Mutations in a minibinder designed against a GIY-YIG domain

The starting design is a 73-residue helical minibinder against a GIY-YIG domain-containing protein from Actinomycetes. Its first helix lies across the target, with the second and third helices touching on either side.

Target sequence, possibly one domain of the protein: MAFTYILECADGSYYVGSTTDLERRVAQHAAGEGAAYTRRRRPVKLAWSMQMDSIAEAYYLEKKLQGWSRAKRRCVVEGRYADLKSNMKE

Starting binder: NEEEEREEEDIVTLALILFARFRRSGDREVLKLAIEVLSEARPKDPEHKRIIRRIRNFVRRALKRLEEGGEEQ

Backbone model:
Amino acid sequence: MAFTYILECADGSYYVGSTTDLERRVAQHAAGEGAAYTRRRRPVKLAWSMQMDSIAEAYYLEKKLQGWSRAKRRCVVEGRYADLKSNMKE
Amino acid sequence: NEEEEREEEDIVTLALILFARFRRSGDREVLKLAIEVLSEARPKDPEHKRIIRRIRNFVRRALKRLEEGGEEQ
């Protein structure tokens, strides 16, 4: 069981990650033990997560979301999928 | 060109997100959007083709079940 997740940092930026233990990983980020990026931008909040079939799929989605603009990631966080589709093709 | 490749990658990524959300929630609006996205997906990359085929198969079964449930209207 695996997850792709997005944290919202104190400066409004997003951090995208993947993990097999979401609660533990989020706690690590909150404690400043996760990554340098999030440590310097605490407090962080779990803004979005999605359970994936495997860690390989979770990592695939992580890398794709990391390549997306902040505006697209914001659409994901806010559940605005119709807006997201419009931004891709139109 | 690069824009076309990026668009293929983006639409496959969106299809994956909608698929995962629909599996969990059963939200009919999410299913409707997934169908629209799948109808526009024309992947050339073999991995993207596999992902889209998997999602299309799932959506087809979901639609069939909904049709059976709504047949008595």
């Amino acid at each position: 069981m695996a997850f792709t997740y997005i944290l919202e940092c104190a400066d409004g930026s997003y951090y995208v990650g993947s993990t097999t233990d979401l609660e533990r990983r989020v706690a690590q980020h909150a404690a400043g033990e996760g990554a340098a990026y999030t440590r310097r931008r605490r407090p962080v909040k779990l803004a979005w997560s999605m359970q994936m079939d495997s860690i390989a799929e979770a990592y695939y989605l992580e890398k794709k979301l990391q390549g997306w603009s902040r505006a697209k990631r914001r659409c994901v966080v806010e559940g605005r999928y119709a807006d997201l589709k419009s931004n891709m093709k139109e | 060109n690069e824009e076309e490749e990026r668009e293929e990658e983006d639409i496959v990524t969106l299809a994956l997100i909608l698929f995962a959300r629909f599996r969990r929630s059963g939200d009919r609006e999410v299913l409707k959007l997934a169908i629209e996205v799948l109808s526009e997906a024309r992947p050339k990359d073999p991995e993207h083709k596999r992902i889209i085929r998997r999602i299309r198969n799932f959506v087809r079964r979901a639609l069939k079940r909904l049709e059976e449930g709504g047949e008595e209207q």

All structures and binding effects here are computed, and no design has been made or tested. Each trial mutates the binder and is compared with the baseline, the best design up to that point.

Trial 1. Leu16, which rests against target Tyr60 from helix 1, is mutated to Asn. Predicted affinity decreases sharply, and the mutation is dropped. The variant has no reliable pose, probably because a small polar amide cannot replace leucine's nonpolar contact with the aromatic ring.

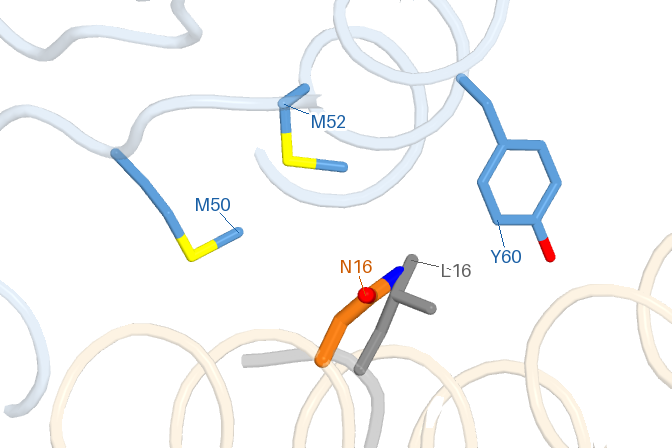
Leu16 to Asn beside target Met50, Met52 and Tyr60, with the old side chain gray, the new one orange and target residues blue. Dashes in these pictures mark polar contacts in a single prediction; the text follows the consensus of the predictions, so the two can differ.

Trial 2. Helix 1 receives Ile17 to Glu and Leu18 to Ile. Ile17 sits among target Met50, Leu61, Trp68 and Tyr81, and Leu18 touches Tyr81. The pair is predicted to be very harmful and is discarded. No dependable pose emerges. Burying a carboxylate among hydrophobic residues is the likely cost, although the mutations are not separated.

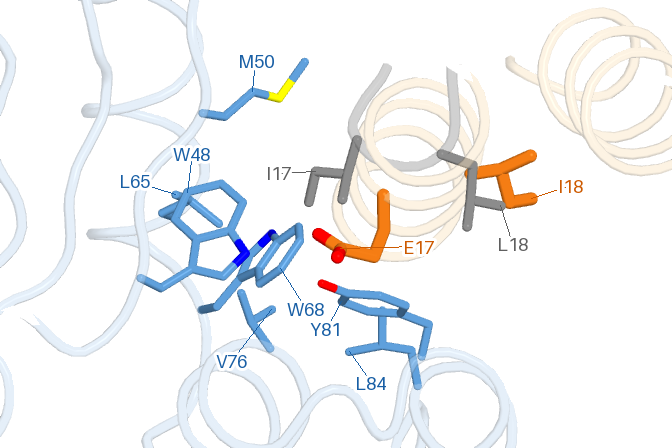
Ile17 to Glu and Leu18 to Ile, with target residues including Met50, Trp68 and Tyr81.

Trial 3. Glu7 in helix 1, which only grazes target Met88 and Lys89, is mutated to Arg. The variant ranks higher and becomes the baseline. Arg7 hydrogen-bonds to the backbone of target Met88, plausibly because its long side chain can donate to a carbonyl, as glutamate cannot.

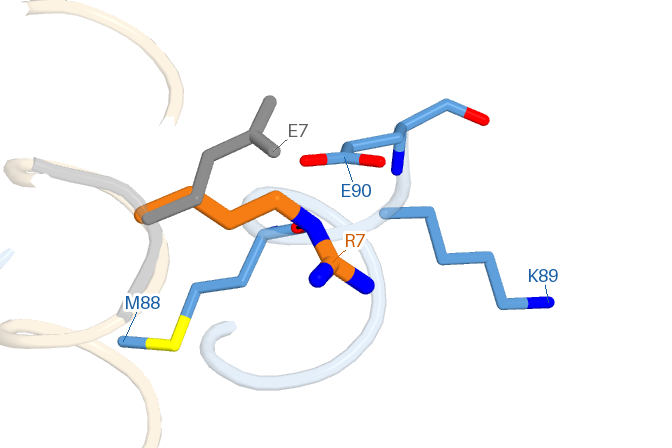
Glu7 to Arg near target Met88, Lys89 and Glu90.

Trial 4. Leu18 to Ile is paired with Arg23 to Gln in helix 1. Leu18 contacts target Tyr81, while Arg23 forms a salt bridge with target Asp53. Predicted affinity decreases, so the baseline stays. Ile18 still meets Tyr81, but Gln23 has no stable partner, and binder Ile17 shifts from target Met50 and Leu61 toward Trp48 and Val76. The lost charge pair or the altered packing could be responsible.

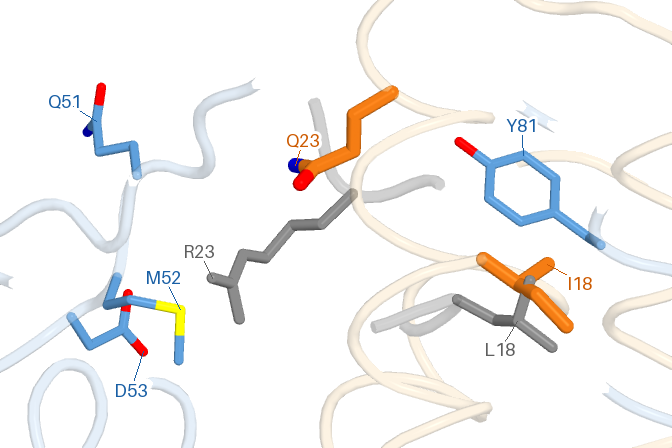
Leu18 to Ile and Arg23 to Gln, with target Gln51, Met52, Asp53 and Tyr81.

Trial 5. Glu9 in helix 1, salt-bridged to target Lys64, is mutated to Ser, and His48 in helix 3, which brushes target Tyr60, to Asp. Together they are predicted to stabilize the complex, and both are kept. Ser9 hydrogen-bonds to Lys64, while Asp48 takes over the salt bridge and hydrogen-bonds to Tyr60. The gain may come from anchoring helix 3 while preserving a charged partner for the lysine.

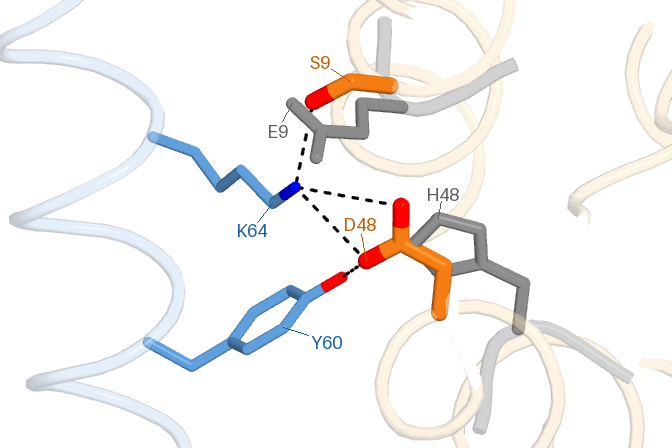
His48 to Asp and Glu9 to Ser around target Tyr60 and Lys64.

Trial 6. Thr13 in helix 1 lies against target Lys64 and Trp68 and is mutated to Glu. This is predicted to destabilize the complex severely and is rejected. The variant cannot be placed with confidence. Despite the nearby lysine, the site may be too enclosed for a longer, charged side chain.

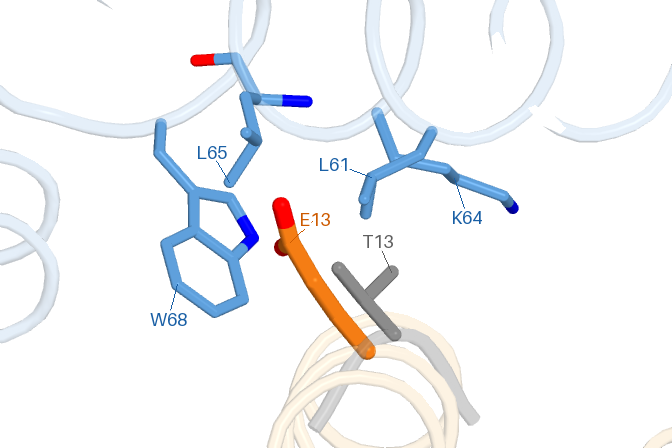
Thr13 to Glu, laid onto the earlier design's pose, with target Leu61, Lys64, Leu65 and Trp68.

Trial 7. Ile52 in helix 3, which has no lasting contact with the target, is mutated to Leu. The swap is predicted to be harmless but brings no gain and is not kept. Leu52 also stays clear of the target, which probably explains the indifference.

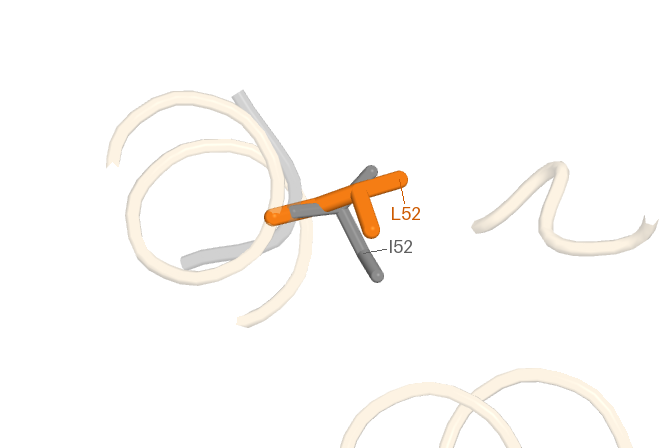
Ile52 to Leu, with no target residue close enough to draw.

Trial 8. Glu36 in helix 2, salt-bridged to target Lys85, is mutated to Asp. Predicted affinity is essentially unchanged, and Glu36 stays. The shorter Asp36 touches Lys85 without the bridge, suggesting that this charge pair contributes little.

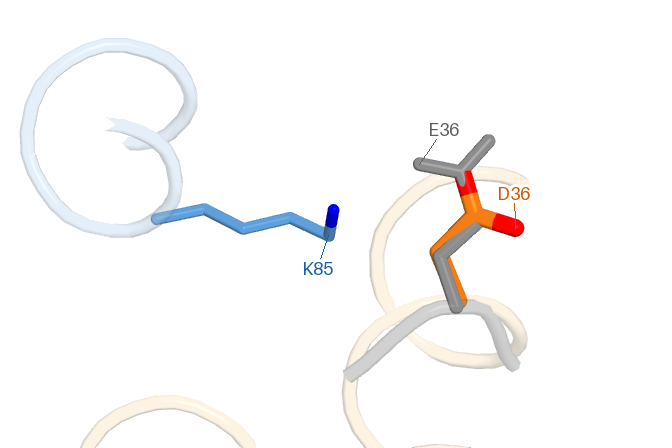
Glu36 to Asp beside target Lys85.

Trial 9. Helix 1 receives Thr13 to Ile and Leu14 to Asn. Thr13 contacts target Lys64 and Trp68, and Leu14 nestles among target Tyr81, Leu84, Lys85 and Met88. The variant ranks far lower and is set aside. Ile13 keeps the threonine's contacts. Asn14 touches Leu84 and hydrogen-bonds to the Tyr81 backbone but loses Lys85 and Met88, and binder Leu33 also leaves Lys85. Weaker hydrophobic packing at position 14 is a likely cause, though the bulkier Ile13 may contribute.

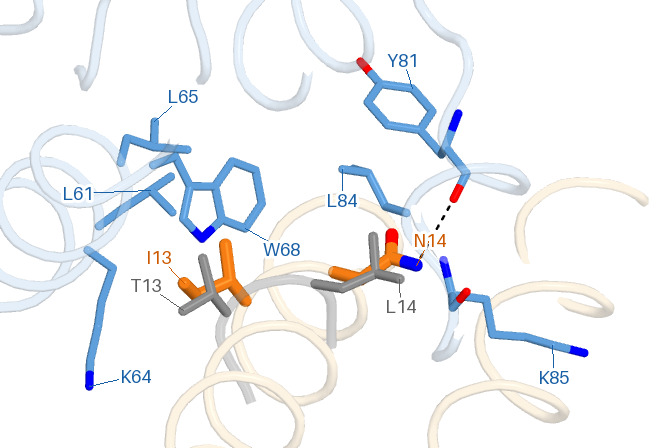
Leu14 to Asn and Thr13 to Ile, with target residues including Lys64, Trp68, Tyr81 and Leu84.

Trial 10. Arg24 in helix 1, hydrogen-bonded to target Gln51, is mutated to Gln, and Glu47 in helix 3, which touches target Tyr60, to Lys. The variant ranks about level and is not adopted. Gln24 only skims target Met50 and Gln51, Lys47 still meets Tyr60, and binder Asp48 loses its bridge to target Lys64. These polar links appear dispensable, unless the two mutations offset each other.

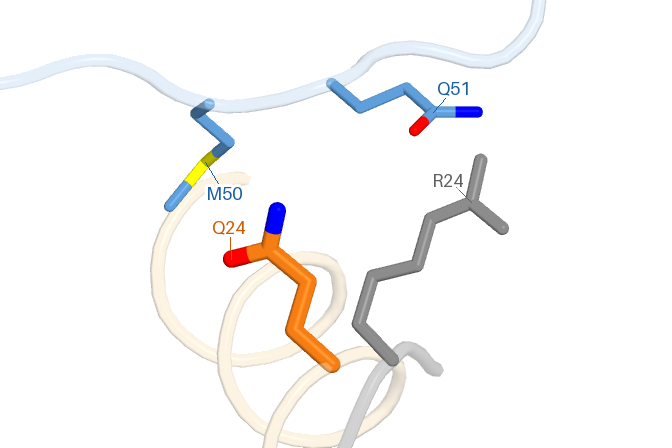
Arg24 to Gln near target Met50 and Gln51.

Trial 11. Glu47, in contact with target Tyr60, is mutated to Ala. The effect is predicted to be neutral, and the baseline stands. Ala47 hardly reaches the ring, so this contact seems to matter little.

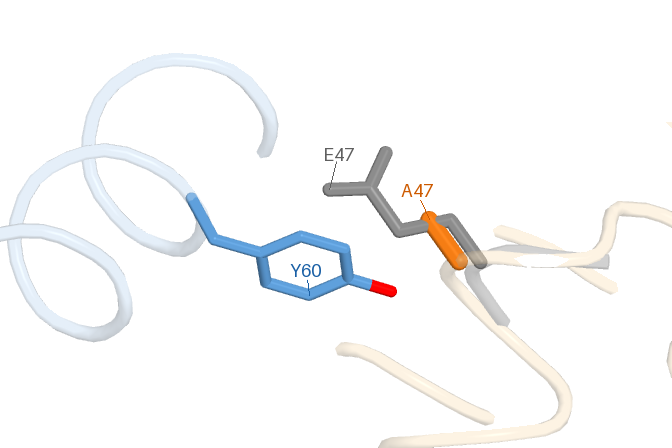
Glu47 to Ala beside target Tyr60.

Trial 12. Arg21 in helix 1, which lies against target Tyr81, is mutated to Lys. Predicted affinity increases, and the mutation is carried forward. Lys21 touches target Met50 as well as Tyr81, while binder Ala20 gains target Met52 and binder Ile17 loses Met50. The slimmer side chain may let the helix settle more closely here.

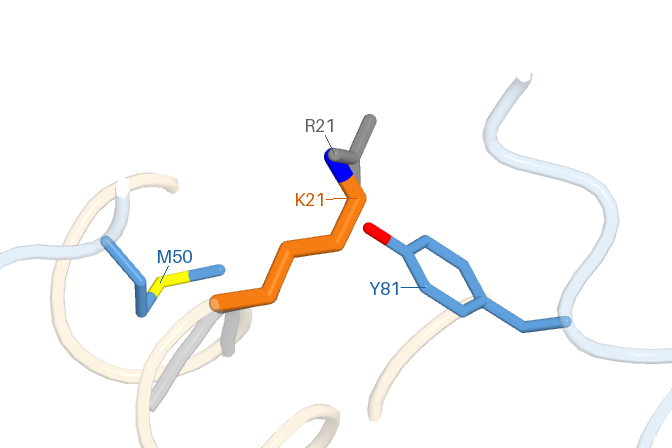
Arg21 to Lys with target Met50 and Tyr81.

Trial 13. Glu40 in helix 2, now only in glancing contact with target Lys85, is mutated to Met. The change is predicted to be helpful and enters the baseline. Met40 lies against target Lys85, Met88 and Lys89, and binder Leu33 gains target Ala82. A flexible nonpolar chain probably suits the methionine and the hydrocarbon stems of the lysines.

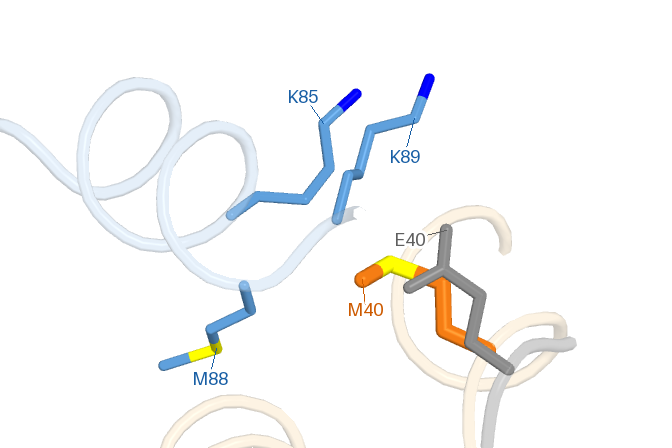
Glu40 to Met with target Lys85, Met88 and Lys89.

Trial 14. Arg54 in helix 3, salt-bridged to target Asp53 and Glu57, is mutated to Ser. The ranking hardly moves, and Arg54 is retained. Ser54 makes no lasting target contact. The lost bridges may be worth little because water competes for exposed charges.

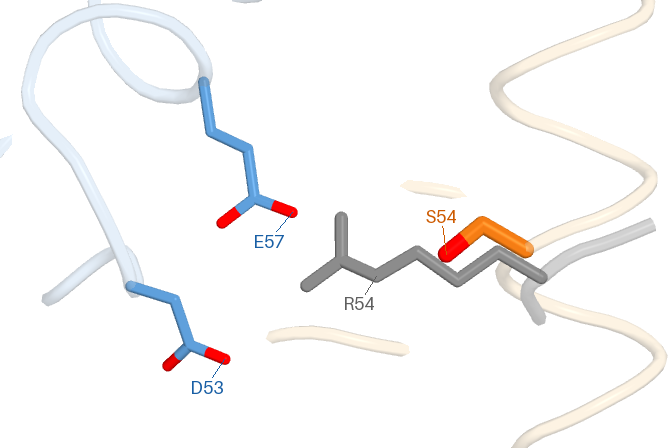
Arg54 to Ser near target Asp53 and Glu57.

Trial 15. Leu16 to Lys is combined with Arg23 to Asn. Leu16 now contacts target Met52, Glu57, Tyr60 and Leu61, and Arg23 pairs with target Asp53. Predicted affinity decreases steeply, and neither mutation is kept. No credible pose is found. A charge at the largely nonpolar site of Leu16 would be costly, consistent with trial 1, but losing Arg23 may add to the damage.

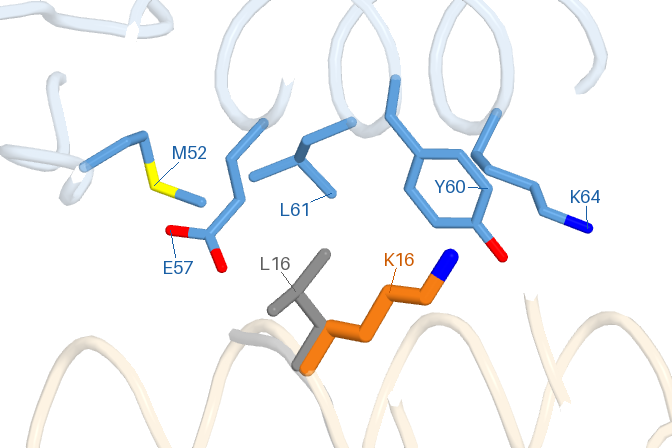
Leu16 to Lys, laid onto the earlier design's pose, with target Met52, Glu57, Tyr60, Leu61 and Lys64.

Trial 16. Phe19 in helix 1, without a regular target partner, is mutated to Lys, and Ile51 in helix 3, which touches target Tyr60, to Val. The pair is predicted to stabilize the complex and joins the baseline. Lys19 forms salt bridges with target Asp53 and Glu57, and Val51 still meets Tyr60. Binder Arg54 loses its bridge to Asp53, and binder Arg7 its backbone hydrogen bond. Charge complementarity is a plausible source of the gain, though neither mutation is tried alone.

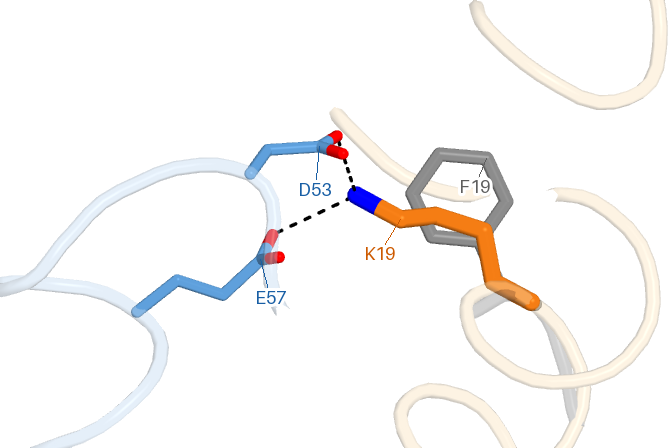
Phe19 to Lys beside target Asp53 and Glu57.

Trial 17. Leu16, against target Met52, Glu57 and Tyr60, is mutated to His, and Glu47, against Tyr60, to Tyr. The variant ranks lower and is dropped. Both new residues keep those contacts, while binder Arg24 loses its hydrogen bond to target Gln51. The contacts offer no clear explanation, but histidine's polarity would fit the earlier losses at position 16.

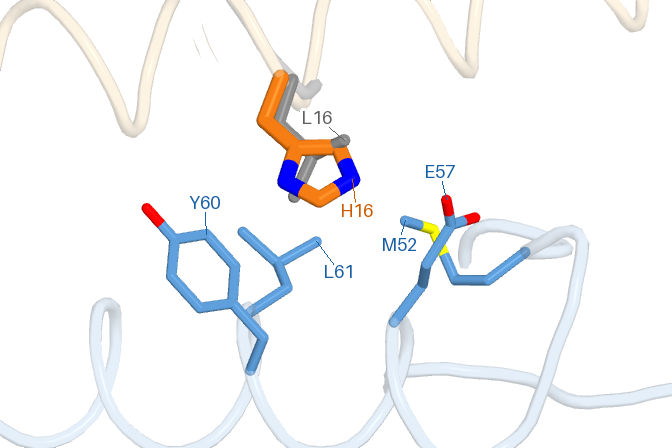
Leu16 to His with target Met52, Glu57, Tyr60 and Leu61.

The best design is the baseline from trial 16, which carries Arg7, Ser9, Lys19, Lys21, Met40, Asp48 and Val51. It ranks far higher than the start, and its interface is predicted with confidence.

Final binder: NEEEERRESDIVTLALILKAKFRRSGDREVLKLAIEVLSMARPKDPEDKRVIRRIRNFVRRALKRLEEGGEEQ

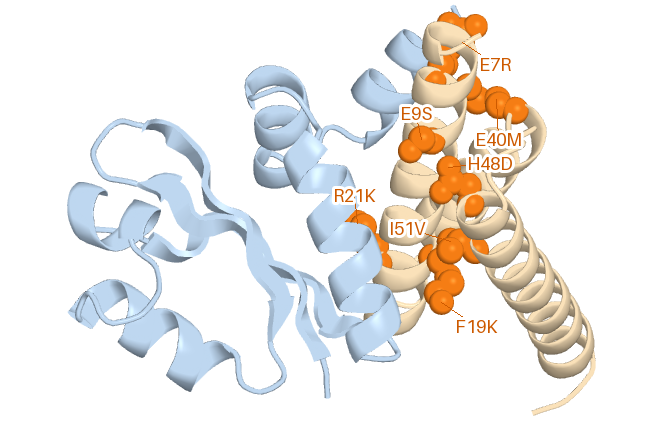
The final complex, with the target pale blue, the binder pale orange and side chains that differ from the start as orange spheres.

The predictions favor a hydrophobic center on helix 1: Leu14 against target Tyr81, Leu84 and Met88, Leu16 against Met52 and Tyr60, and Ile17 against Leu61 and Tyr81. A compact, uncharged Thr13 suits target Lys64 and Trp68, and Met40 extends the nonpolar contact toward target Met88. Around this center, they favor basic Lys19 and Arg23 facing target Asp53, Lys21 beside target Met50 and Tyr81, Arg7 near the target's C-terminus, and Ser9 with Asp48 around target Lys64. Binder positions 36, 47, 52 and 54 appear tolerant. The changes to avoid are a charge at position 13 and polar or charged side chains at 14, 16 and 17, although only positions 13 and 16 are mutated in isolation.